Q: A phenylalanine on one of the target's helices is ringed by binder side chains. Which proteins are these?

The target, a PIN-like domain-containing protein from Lachnospiraceae, reads: MQFMIDFENTGSAGLRGASFLLPEDTVTIFYSECSDKAESGFMSDIFASGCVCRGYKLFRAGKNSLDFYIASELGRIFGNGYTGKAAIVSKDQGFKGVADFWRYCSDEKHMVILDSTIEKCIHEAQERNERTYHVRQRLKRVSIEAELSAYKERNRMKSLIHNALAETEFAETAEEVQNIISEQPERKIIYLNTLKRFGKRDGLKIYRSVRKVLDLKD

The starting binder reads: GDKDLSMYQKFMFKKTEEIMKQARKDIGKGSEFELHDSLFDVEDALRALRNNLKGDPFFKEHPEHAARVRKQIKELEKLRDALKKELGE

The predicted pose of the binder on its target:
Amino acid sequence: MQFMIDFENTGSAGLRGASFLLPEDTVTIFYSECSDKAESGFMSDIFASGCVCRGYKLFRAGKNSLDFYIASELGRIFGNGYTGKAAIVSKDQGFKGVADFWRYCSDEKHMVILDSTIEKCIHEAQERNERTYHVRQRLKRVSIEAELSAYKERNRMKSLIHNALAETEFAETAEEVQNIISEQPERKIIYLNTLKRFGKRDGLKIYRSVRKVLDLKD
Amino acid sequence: GDKDLSMYQKFMFKKTEEIMKQARKDIGKGSEFELHDSLFDVEDALRALRNNLKGDPFFKEHPEHAARVRKQIKELEKLRDALKKELGE
């Protein structure tokens, strides 16, 4: 999927959900010298995803030219034969006109999503894949926790562990792995206990699947 | 030069150098845990570099940066093989 990040509008907050990016995704960050730094955690998530991440640095900060850059890039991508879904990650509702053009007005219709974060855009794209299921579960869980107020960080980690294993042959081990991580939060101890519980071969596969979640904890 | 690099490309190059440095430190000295963790980092870096080299037109437009990525890929492949050998894999 293609993600156009209006970084001057969202800053690093627009990169929320980068942990759900896939190697086949492309992220393009539109930024200026005034907004040329992102939180290292989100950059680390993009790196770990293996996706292509492109950058467009705007020369004329403070002009409303960003919309033209994003719209032009979408035109180029679709014009070159891209048939998948695209997202504009921005709070700027002015992009509705760009999204409406591609969805309703163009000769060849294209799905263009407009929302403020990567995860919201993945949710709205409704791709038939495991990451969309996991994003939906995360957003549902976060909403419930906001109402309860007490469990947000604990349940975020729990959700991430379950999601990391759900796409593997080890989905049924998720509760045990969650217990291992919760009881012994140090990375090395998690590694050793996972290998002890599941054996070296399966334990290494399980550890590799969940170690990305441990990076988000730090 | 480095003025042409995006914020992500700067991160990607820096992170890859850190991974290579850690892998070189772990080879011959690291515990089984450190060797596996380094191996997984090296494999993640290889995927990121290969996909970005192929998928980002920037590297066709800047052959000096493409050469840097290819050099890092070759070094990472060498480190991956060395880590696997030490792990008996």
């Amino acid at each position: 999927m293609q993600f156009m990040i209006d970084f001057e509008n969202t800053g690093s907050a627009g990169l929320r959900g980068a942990s759900f990016l896939l190697p086949e995704d492309t992220v393009t960050i539109f930024y200026s010298e005034c907004s040329d730094k992102a939180e290292s955690g989100f950059m680390s998530d993009i790196f770990a995803s293996g996706c292509v991440c492109r950058g467009y640095k705007l020369f004329r900060a403070g002009k409303n030219s960003l919309d033209f850059y994003i719209a032009s890039e979408l035109g180029r991508i679709f014009g070159n034969g891209y048939t998948g879904k695209a997202a504009i990650v921005s709070k700027d509702q002015g992009f509705k006109g760009v999204a409406d053009f591609w969805r309703y007005c163009s000769d060849e219709k294209h799905m263009v999503i407009l929302d403020s974060t990567i995860e919201k855009c993945i949710h709205e794209a409704q791709e038939r894949n495991e990451r969309t299921y996991h994003v939906r579960q995360r957003l549902k869980r976060v909403s419930i926790e906001a109402e309860l107020s007490a469990y947000k960080e604990r349940n975020r980690m729990k959700s991430l562990i379950h999601n990391a294993l759900a796409e593997t042959e080890f989905a049924e081990t998720a509760e045990e792995v969650q217990n291992i991580i919760s009881e012994q939060p140090e990375r090395k101890i998690i590694y050793l206990n996972t290998l002890k519980r599941f054996g070296k071969r399966d334990g290494l596969k399980i550890y590799r699947s969940v170690r990305k979640v441990l990076d988000l904890k730090d | 030069g480095d003025k042409d690099l995006s914020m992500y490309q700067k991160f990607m190059f820096k992170k890859t150098e850190e991974i290579m440095k850690q892998a070189r430190k772990d080879i011959g000295k690291g515990s089984e845990f450190e060797l596996h963790d380094s191996l997984f980092d090296v494999e993640d870096a290889l995927r990121a570099l290969r996909n970005n080299l192929k998928g980002d037109p920037f590297f066709k437009e800047h052959p000096e940066h493409a050469a840097r990525v290819r050099k890092q890929i070759k070094e990472l492949e060498k480190l991956r093989d060395a880590l696997k050998k030490e792990l008996g894999e």

A: The binder is an 89-residue minibinder whose first two helices surround that residue, target Phe47. Its second helix also reaches a patch between target Arg187 and Arg211. All structures and outcomes here come from computation, not experiment. Each variant is compared with its parent, the best design so far.

Q: Binder His36 hydrogen-bonds to target Tyr191, while binder Asp37 pairs with target Tyr207 and Arg211. Would you expect His36Asp with Asp37Ala to loosen the hold?

A: Yes, the predicted hold loosens greatly. The binder sits differently, with its Asp36 against target Tyr133 and Arg136. Losing the original polar contacts may explain the move, but neither edit can be singled out.

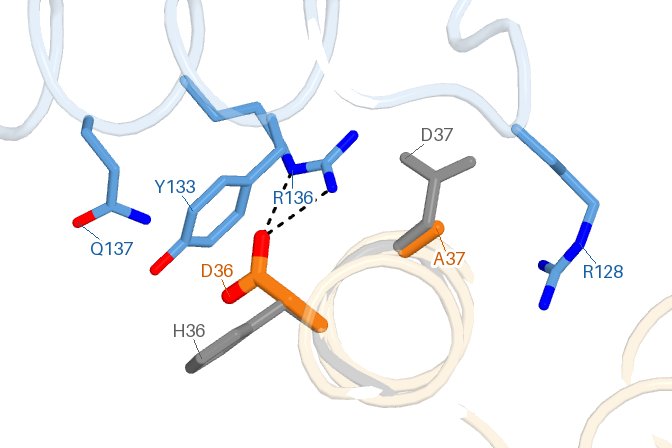
His36Asp and Asp37Ala near target Arg128, Tyr133 and Arg136, with old side chains gray, new ones orange and target residues blue. Only one of the repeated predictions is pictured each time, with dashes for its possible hydrogen bonds; a bond that most other predictions lack is treated as absent in the text.

Q: Binder Arg70 has no stable contact, and Glu89 only grazes target Leu204. Would Arg70Lys with Glu89Leu hurt how it sticks?

A: No, likely no real effect is predicted, and the parent stays. Neither new side chain engages the target.

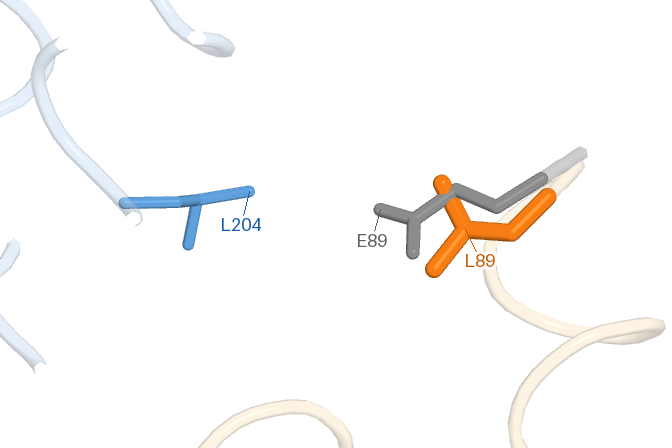
Glu89Leu beside target Leu204.

Q: Binder Glu32 forms a salt bridge with target Lys200, and binder Phe33 rests on target Arg187, Lys188 and Tyr191. Does Glu32Ala with Phe33Tyr make a better binder?

A: No, it is modelled as about equal and is not kept. The tyrosine preserves the ring contacts, while the salt bridge disappears, suggesting that it contributes little.

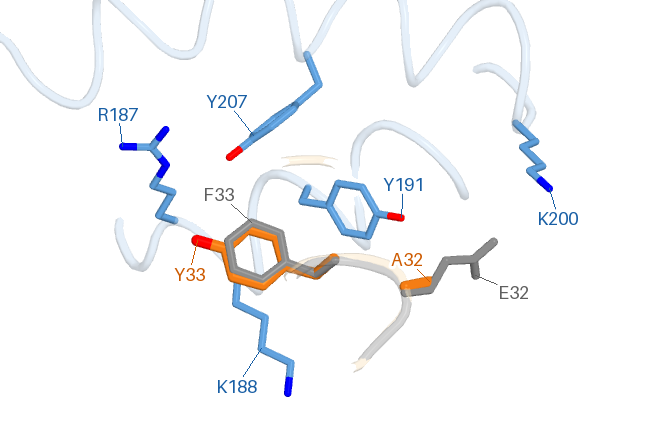
Glu32Ala and Phe33Tyr with target Arg187, Lys188, Tyr191 and Lys200.

Q: Lys14, on the binder's first helix, has no lasting target contact. If I order Lys14Glu, should I expect better or worse binding?

A: Neither; predicted binding is about the same, so lysine stays. Glutamate also finds no partner, probably why the charge reversal is tolerated.

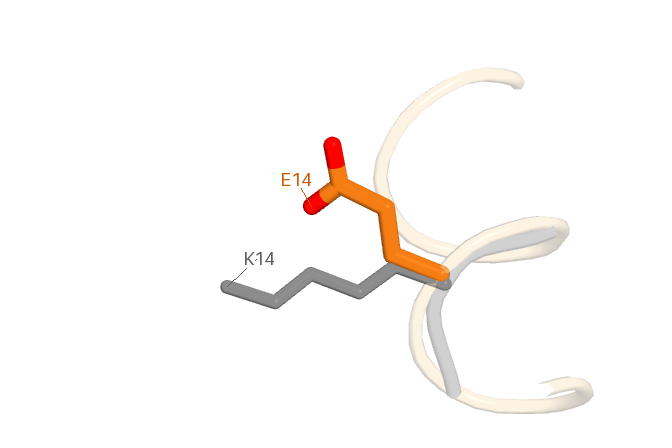
Lys14Glu, with no target residue close enough to draw.

Q: Ala45, on the binder's second helix, lies against target Phe47. Does Ala45Val reduce the hold?

A: Yes, the computed hold falls sharply. Valine still touches the ring, but binder Ile19 loses it, and binder Arg47 leaves target Gly50. The branched side chain probably crowds a close fit.

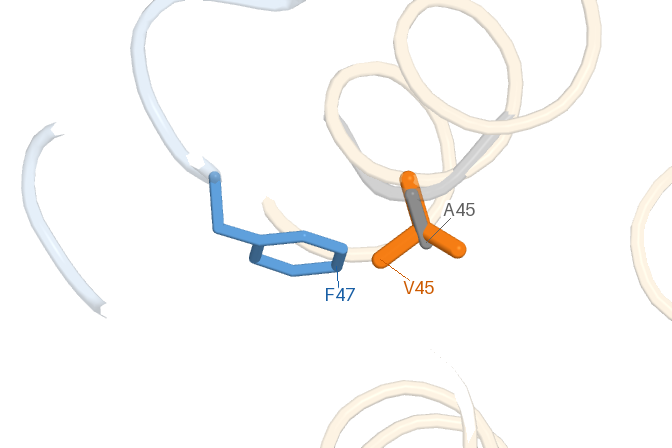
Ala45Val against target Phe47.

Q: Tyr8, on the binder's first helix, nestles among target Met43, Ile46, Phe47 and Cys53. Would Tyr8Met loosen the grip?

A: Yes, it is predicted to loosen it considerably. Methionine reaches the same residues, so the contacts alone do not explain this. A flexible chain may fill the space less well than a rigid ring.

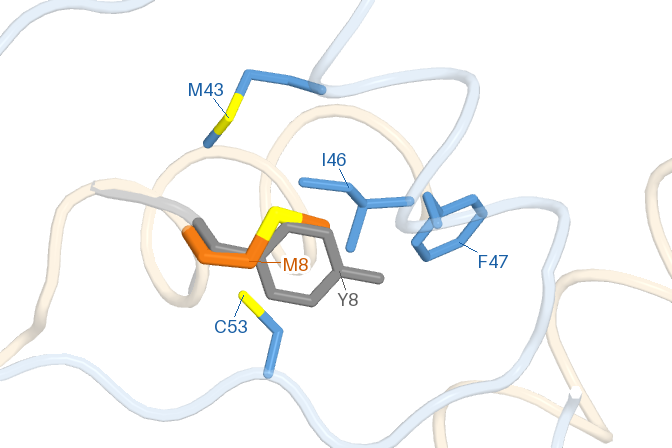
Tyr8Met among target Met43, Ile46, Phe47 and Cys53.

Q: Binder Phe40 leans on target Tyr207, Arg208 and Arg211. Would Phe40Trp hurt, combined with Tyr8Val at that same tyrosine?

A: Yes, the pair is predicted to hurt badly. Tryptophan adds target Leu204, but valine loses target Met43, Ile46 and Phe47, and binder Phe11 also leaves that phenylalanine. This fits a need for the tyrosine's ring, though the two effects cannot be separated.

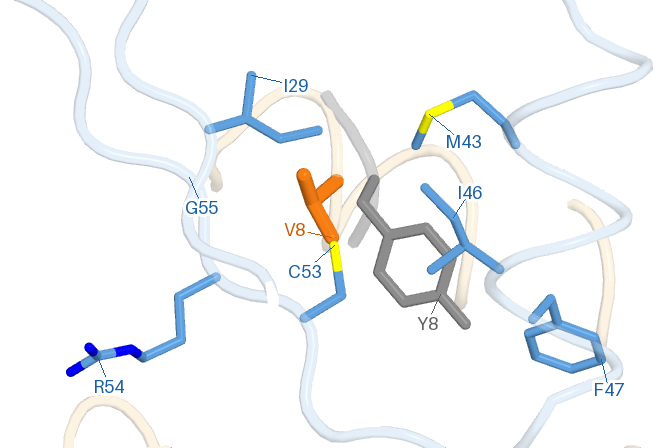
Tyr8Val with target Ile29, Met43, Ile46, Phe47, Cys53 and Arg54.

Q: Does Phe40Leu alone, replacing the ring that meets target Tyr207, Arg208 and Arg211, make a better binder?

A: Yes, a far better one by prediction, and it becomes the parent. Leucine makes no stable target contact, so no new interaction at this position explains the gain. Perhaps a large ring here hinders seating elsewhere.

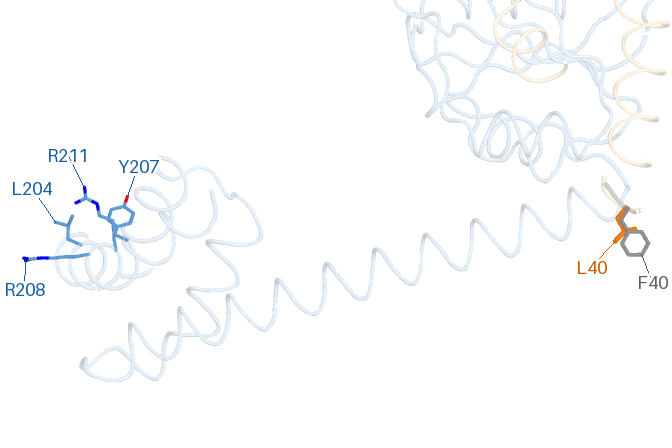
Phe40Leu with target Leu204, Tyr207, Arg208 and Arg211.

Q: Ser6, in the loop before the binder's first helix, brushes target Tyr31 and Gly55. Before I order Ser6Met, does it bind better or worse?

A: Worse; predicted binding drops steeply. The variant has no reliable placement on the target, so a lack of room for methionine is only a guess.

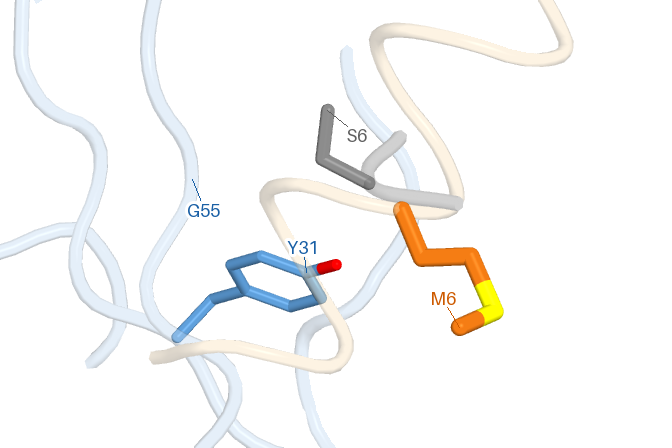
Ser6Met overlaid on the parent's pose, near target Tyr31 and Gly55.

Q: In this parent, binder Glu43 on the second helix has no steady partner. Does Glu43Tyr weaken the hold?

A: No, the modelled hold is essentially unaffected, and the parent stays. Tyrosine just skims target Arg208. Contacts with target Lys200 and Tyr207 return elsewhere, apparently to little benefit.

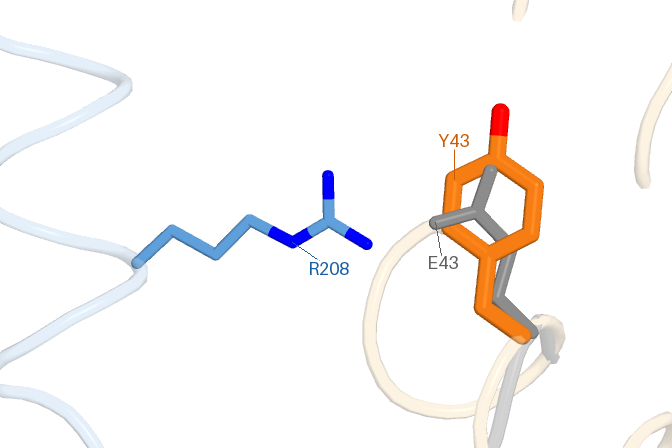
Glu43Tyr near target Arg208.

Q: Binder Ala48 sits against target Phe47. Would you expect Ala48Ile to loosen things?

A: Yes, a much looser hold is expected. Isoleucine keeps that contact, but binder Ala45 loses it, and binder Met7 loses its backbone hydrogen bond to target Tyr31. Extra bulk beside the ring again seems to disturb the fit.

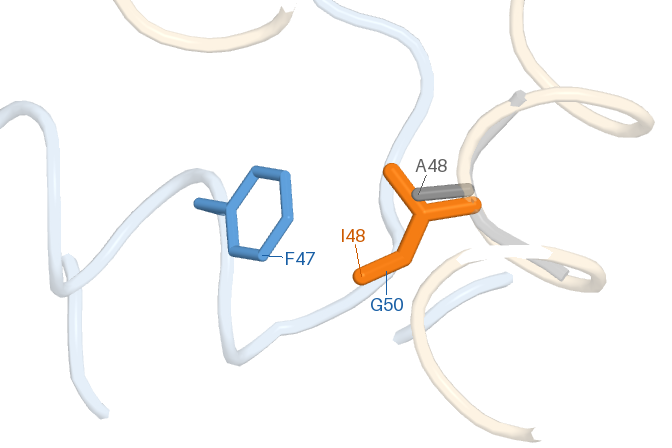
Ala48Ile beside target Phe47 and Gly50.

Q: Binder Arg47 touches target Pro23 and Gly50 and hydrogen-bonds to the backbone of target Ala48. Binder Asp56, in a loop, forms a salt bridge with target Arg54. Would Arg47Thr with Asp56Phe hurt?

A: Yes, they are predicted to hurt greatly. Neither replacement engages the target, and binder Pro57 loses target Arg54. Threonine probably lacks the reach and phenylalanine the charge, though either edit could dominate.

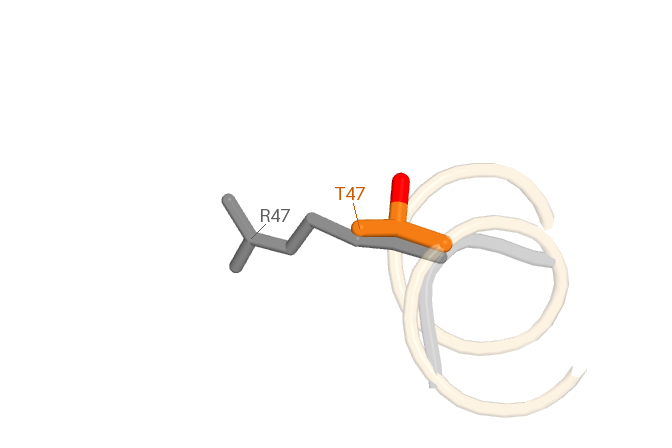
Arg47Thr, with no target residue near enough to show.

Q: Binder Met7 contacts target Phe7, Tyr31 and Asp36, while binder Phe11 covers target Met43, Ser44 and Phe47. Does Met7Phe with Phe11Leu improve the binder?

A: No, it is computed to be far worse. The new phenylalanine finds other neighbours but lacks the backbone hydrogen bond to target Tyr31, and leucine retains only target Met43. Either loss could matter.

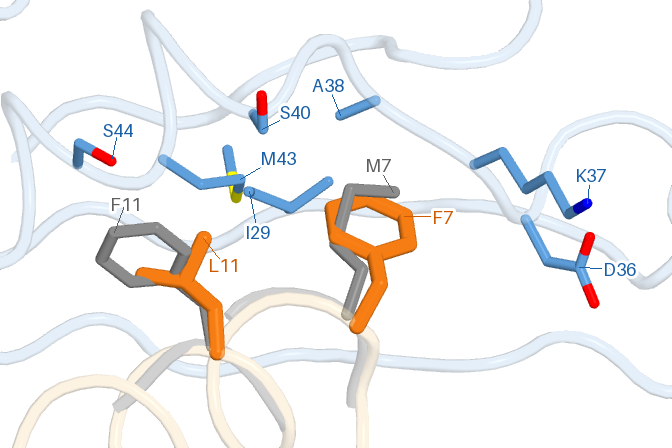
Met7Phe and Phe11Leu with target Ile29, Asp36, Ala38, Met43 and Ser44.

Q: What about ordering Ser6Trp, at the serine lightly touching target Tyr31 and Gly55? Is binding better or worse?

A: Much worse in the prediction, again without a trustworthy pose. Together with the methionine result, this suggests that the position needs a small residue, or serine's hydroxyl, which often stabilizes the start of a helix.

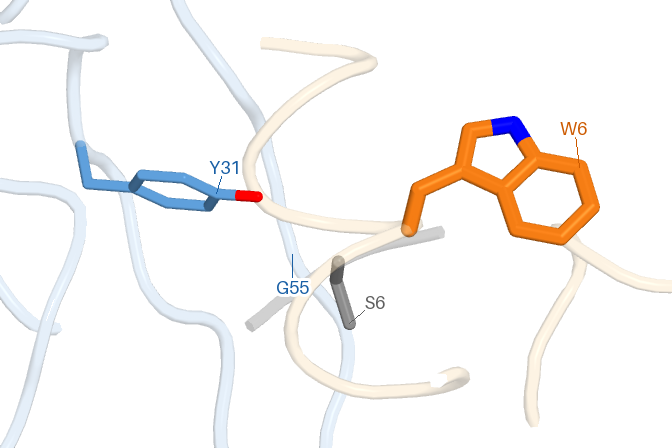
Ser6Trp overlaid on the parent's pose, near target Tyr31 and Gly55.

Q: Binder Asp44 grazes target Phe47 and Ala48, and binder Asn52 hydrogen-bonds to the backbone of target Cys51 and Cys53. Does Asp44Glu with Asn52Lys reduce the hold?

A: Yes, the predicted hold is greatly reduced. Glutamate pairs with target Arg211, but lysine finds no partner, the pose shifts, and binder Met7 leaves target Phe7 and Tyr31. One plausible cause is that lysine cannot both donate and accept hydrogen bonds as asparagine's amide does.

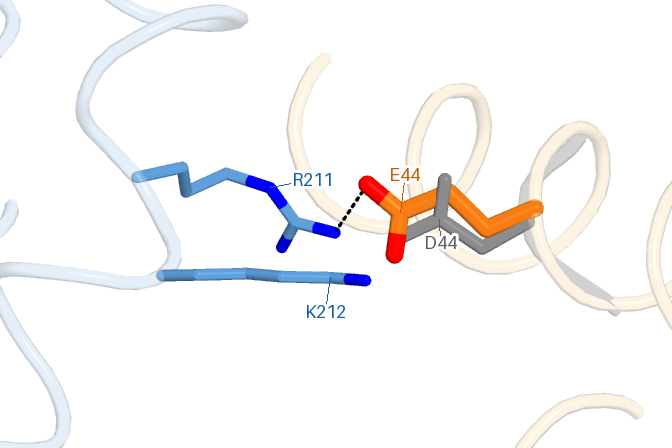
Asp44Glu near target Arg211 and Lys212.

Q: Neither Asp37 nor Glu43 on the parent's second helix holds a steady target contact. Would Asp37Ser with Glu43Tyr loosen the grip?

A: No, it is predicted to tighten it, and this variant becomes the parent. Neither new residue has a stable partner, so contacts offer no explanation. Glu43Tyr alone changes little, which points to Asp37Ser or the combination.

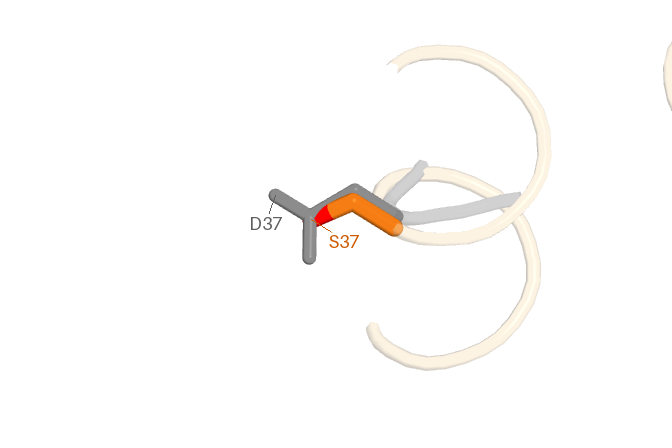
Asp37Ser, with no target residue within drawing range.

Q: Ile19, on the binder's first helix, touches target Phe47. Would Ile19Leu hurt how it sticks?

A: No, little effect is expected, and isoleucine stays. Leucine meets the same ring, so either hydrophobic shape seems to serve.

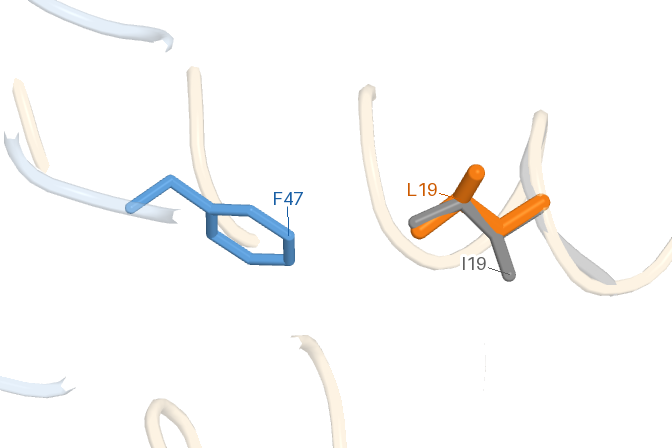
Ile19Leu against target Phe47.

Q: Which design is best overall?

A: The one carrying Asp37Ser, Phe40Leu and Glu43Tyr, which has a confidently modelled interface and is predicted to bind far better than the start.

Its sequence is: GDKDLSMYQKFMFKKTEEIMKQARKDIGKGSEFELHSSLLDVYDALRALRNNLKGDPFFKEHPEHAARVRKQIKELEKLRDALKKELGE

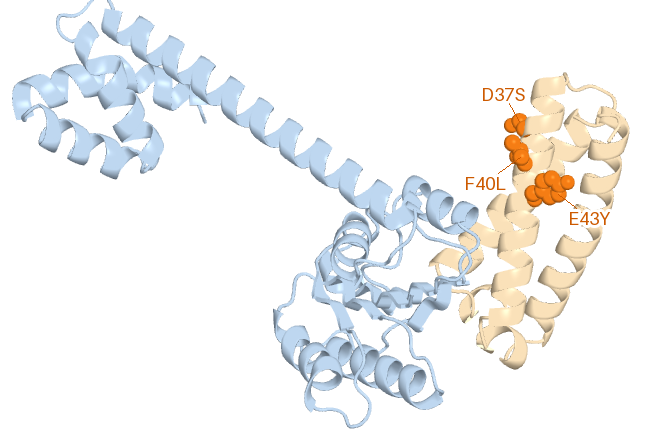
The final complex, with the target pale blue, the binder pale orange and side chains that differ from the start as orange spheres.

Q: What does this target want from a binder?

A: The predictions favor a snug enclosure of target Phe47 by binder Tyr8, Phe11, Met12, Lys15, Ile19, Ala45 and Ala48. On the binder, they prefer tyrosine at position 8 and small alanines at 45 and 48, while accepting leucine at 19.

Around that core, they favor keeping binder Met7 against target Tyr31, binder Arg47 and Asn52 hydrogen-bonded to the target backbone, and binder Asp56 paired with target Arg54. The evidence for these, and for binder Phe11, comes only from paired edits.

They disfavor bulk at binder positions 6, 45 and 48, and prefer leucine to an aromatic ring at 40. Contacts with the patch from target Arg187 to Arg211 appear dispensable, since the best design makes no steady ones there.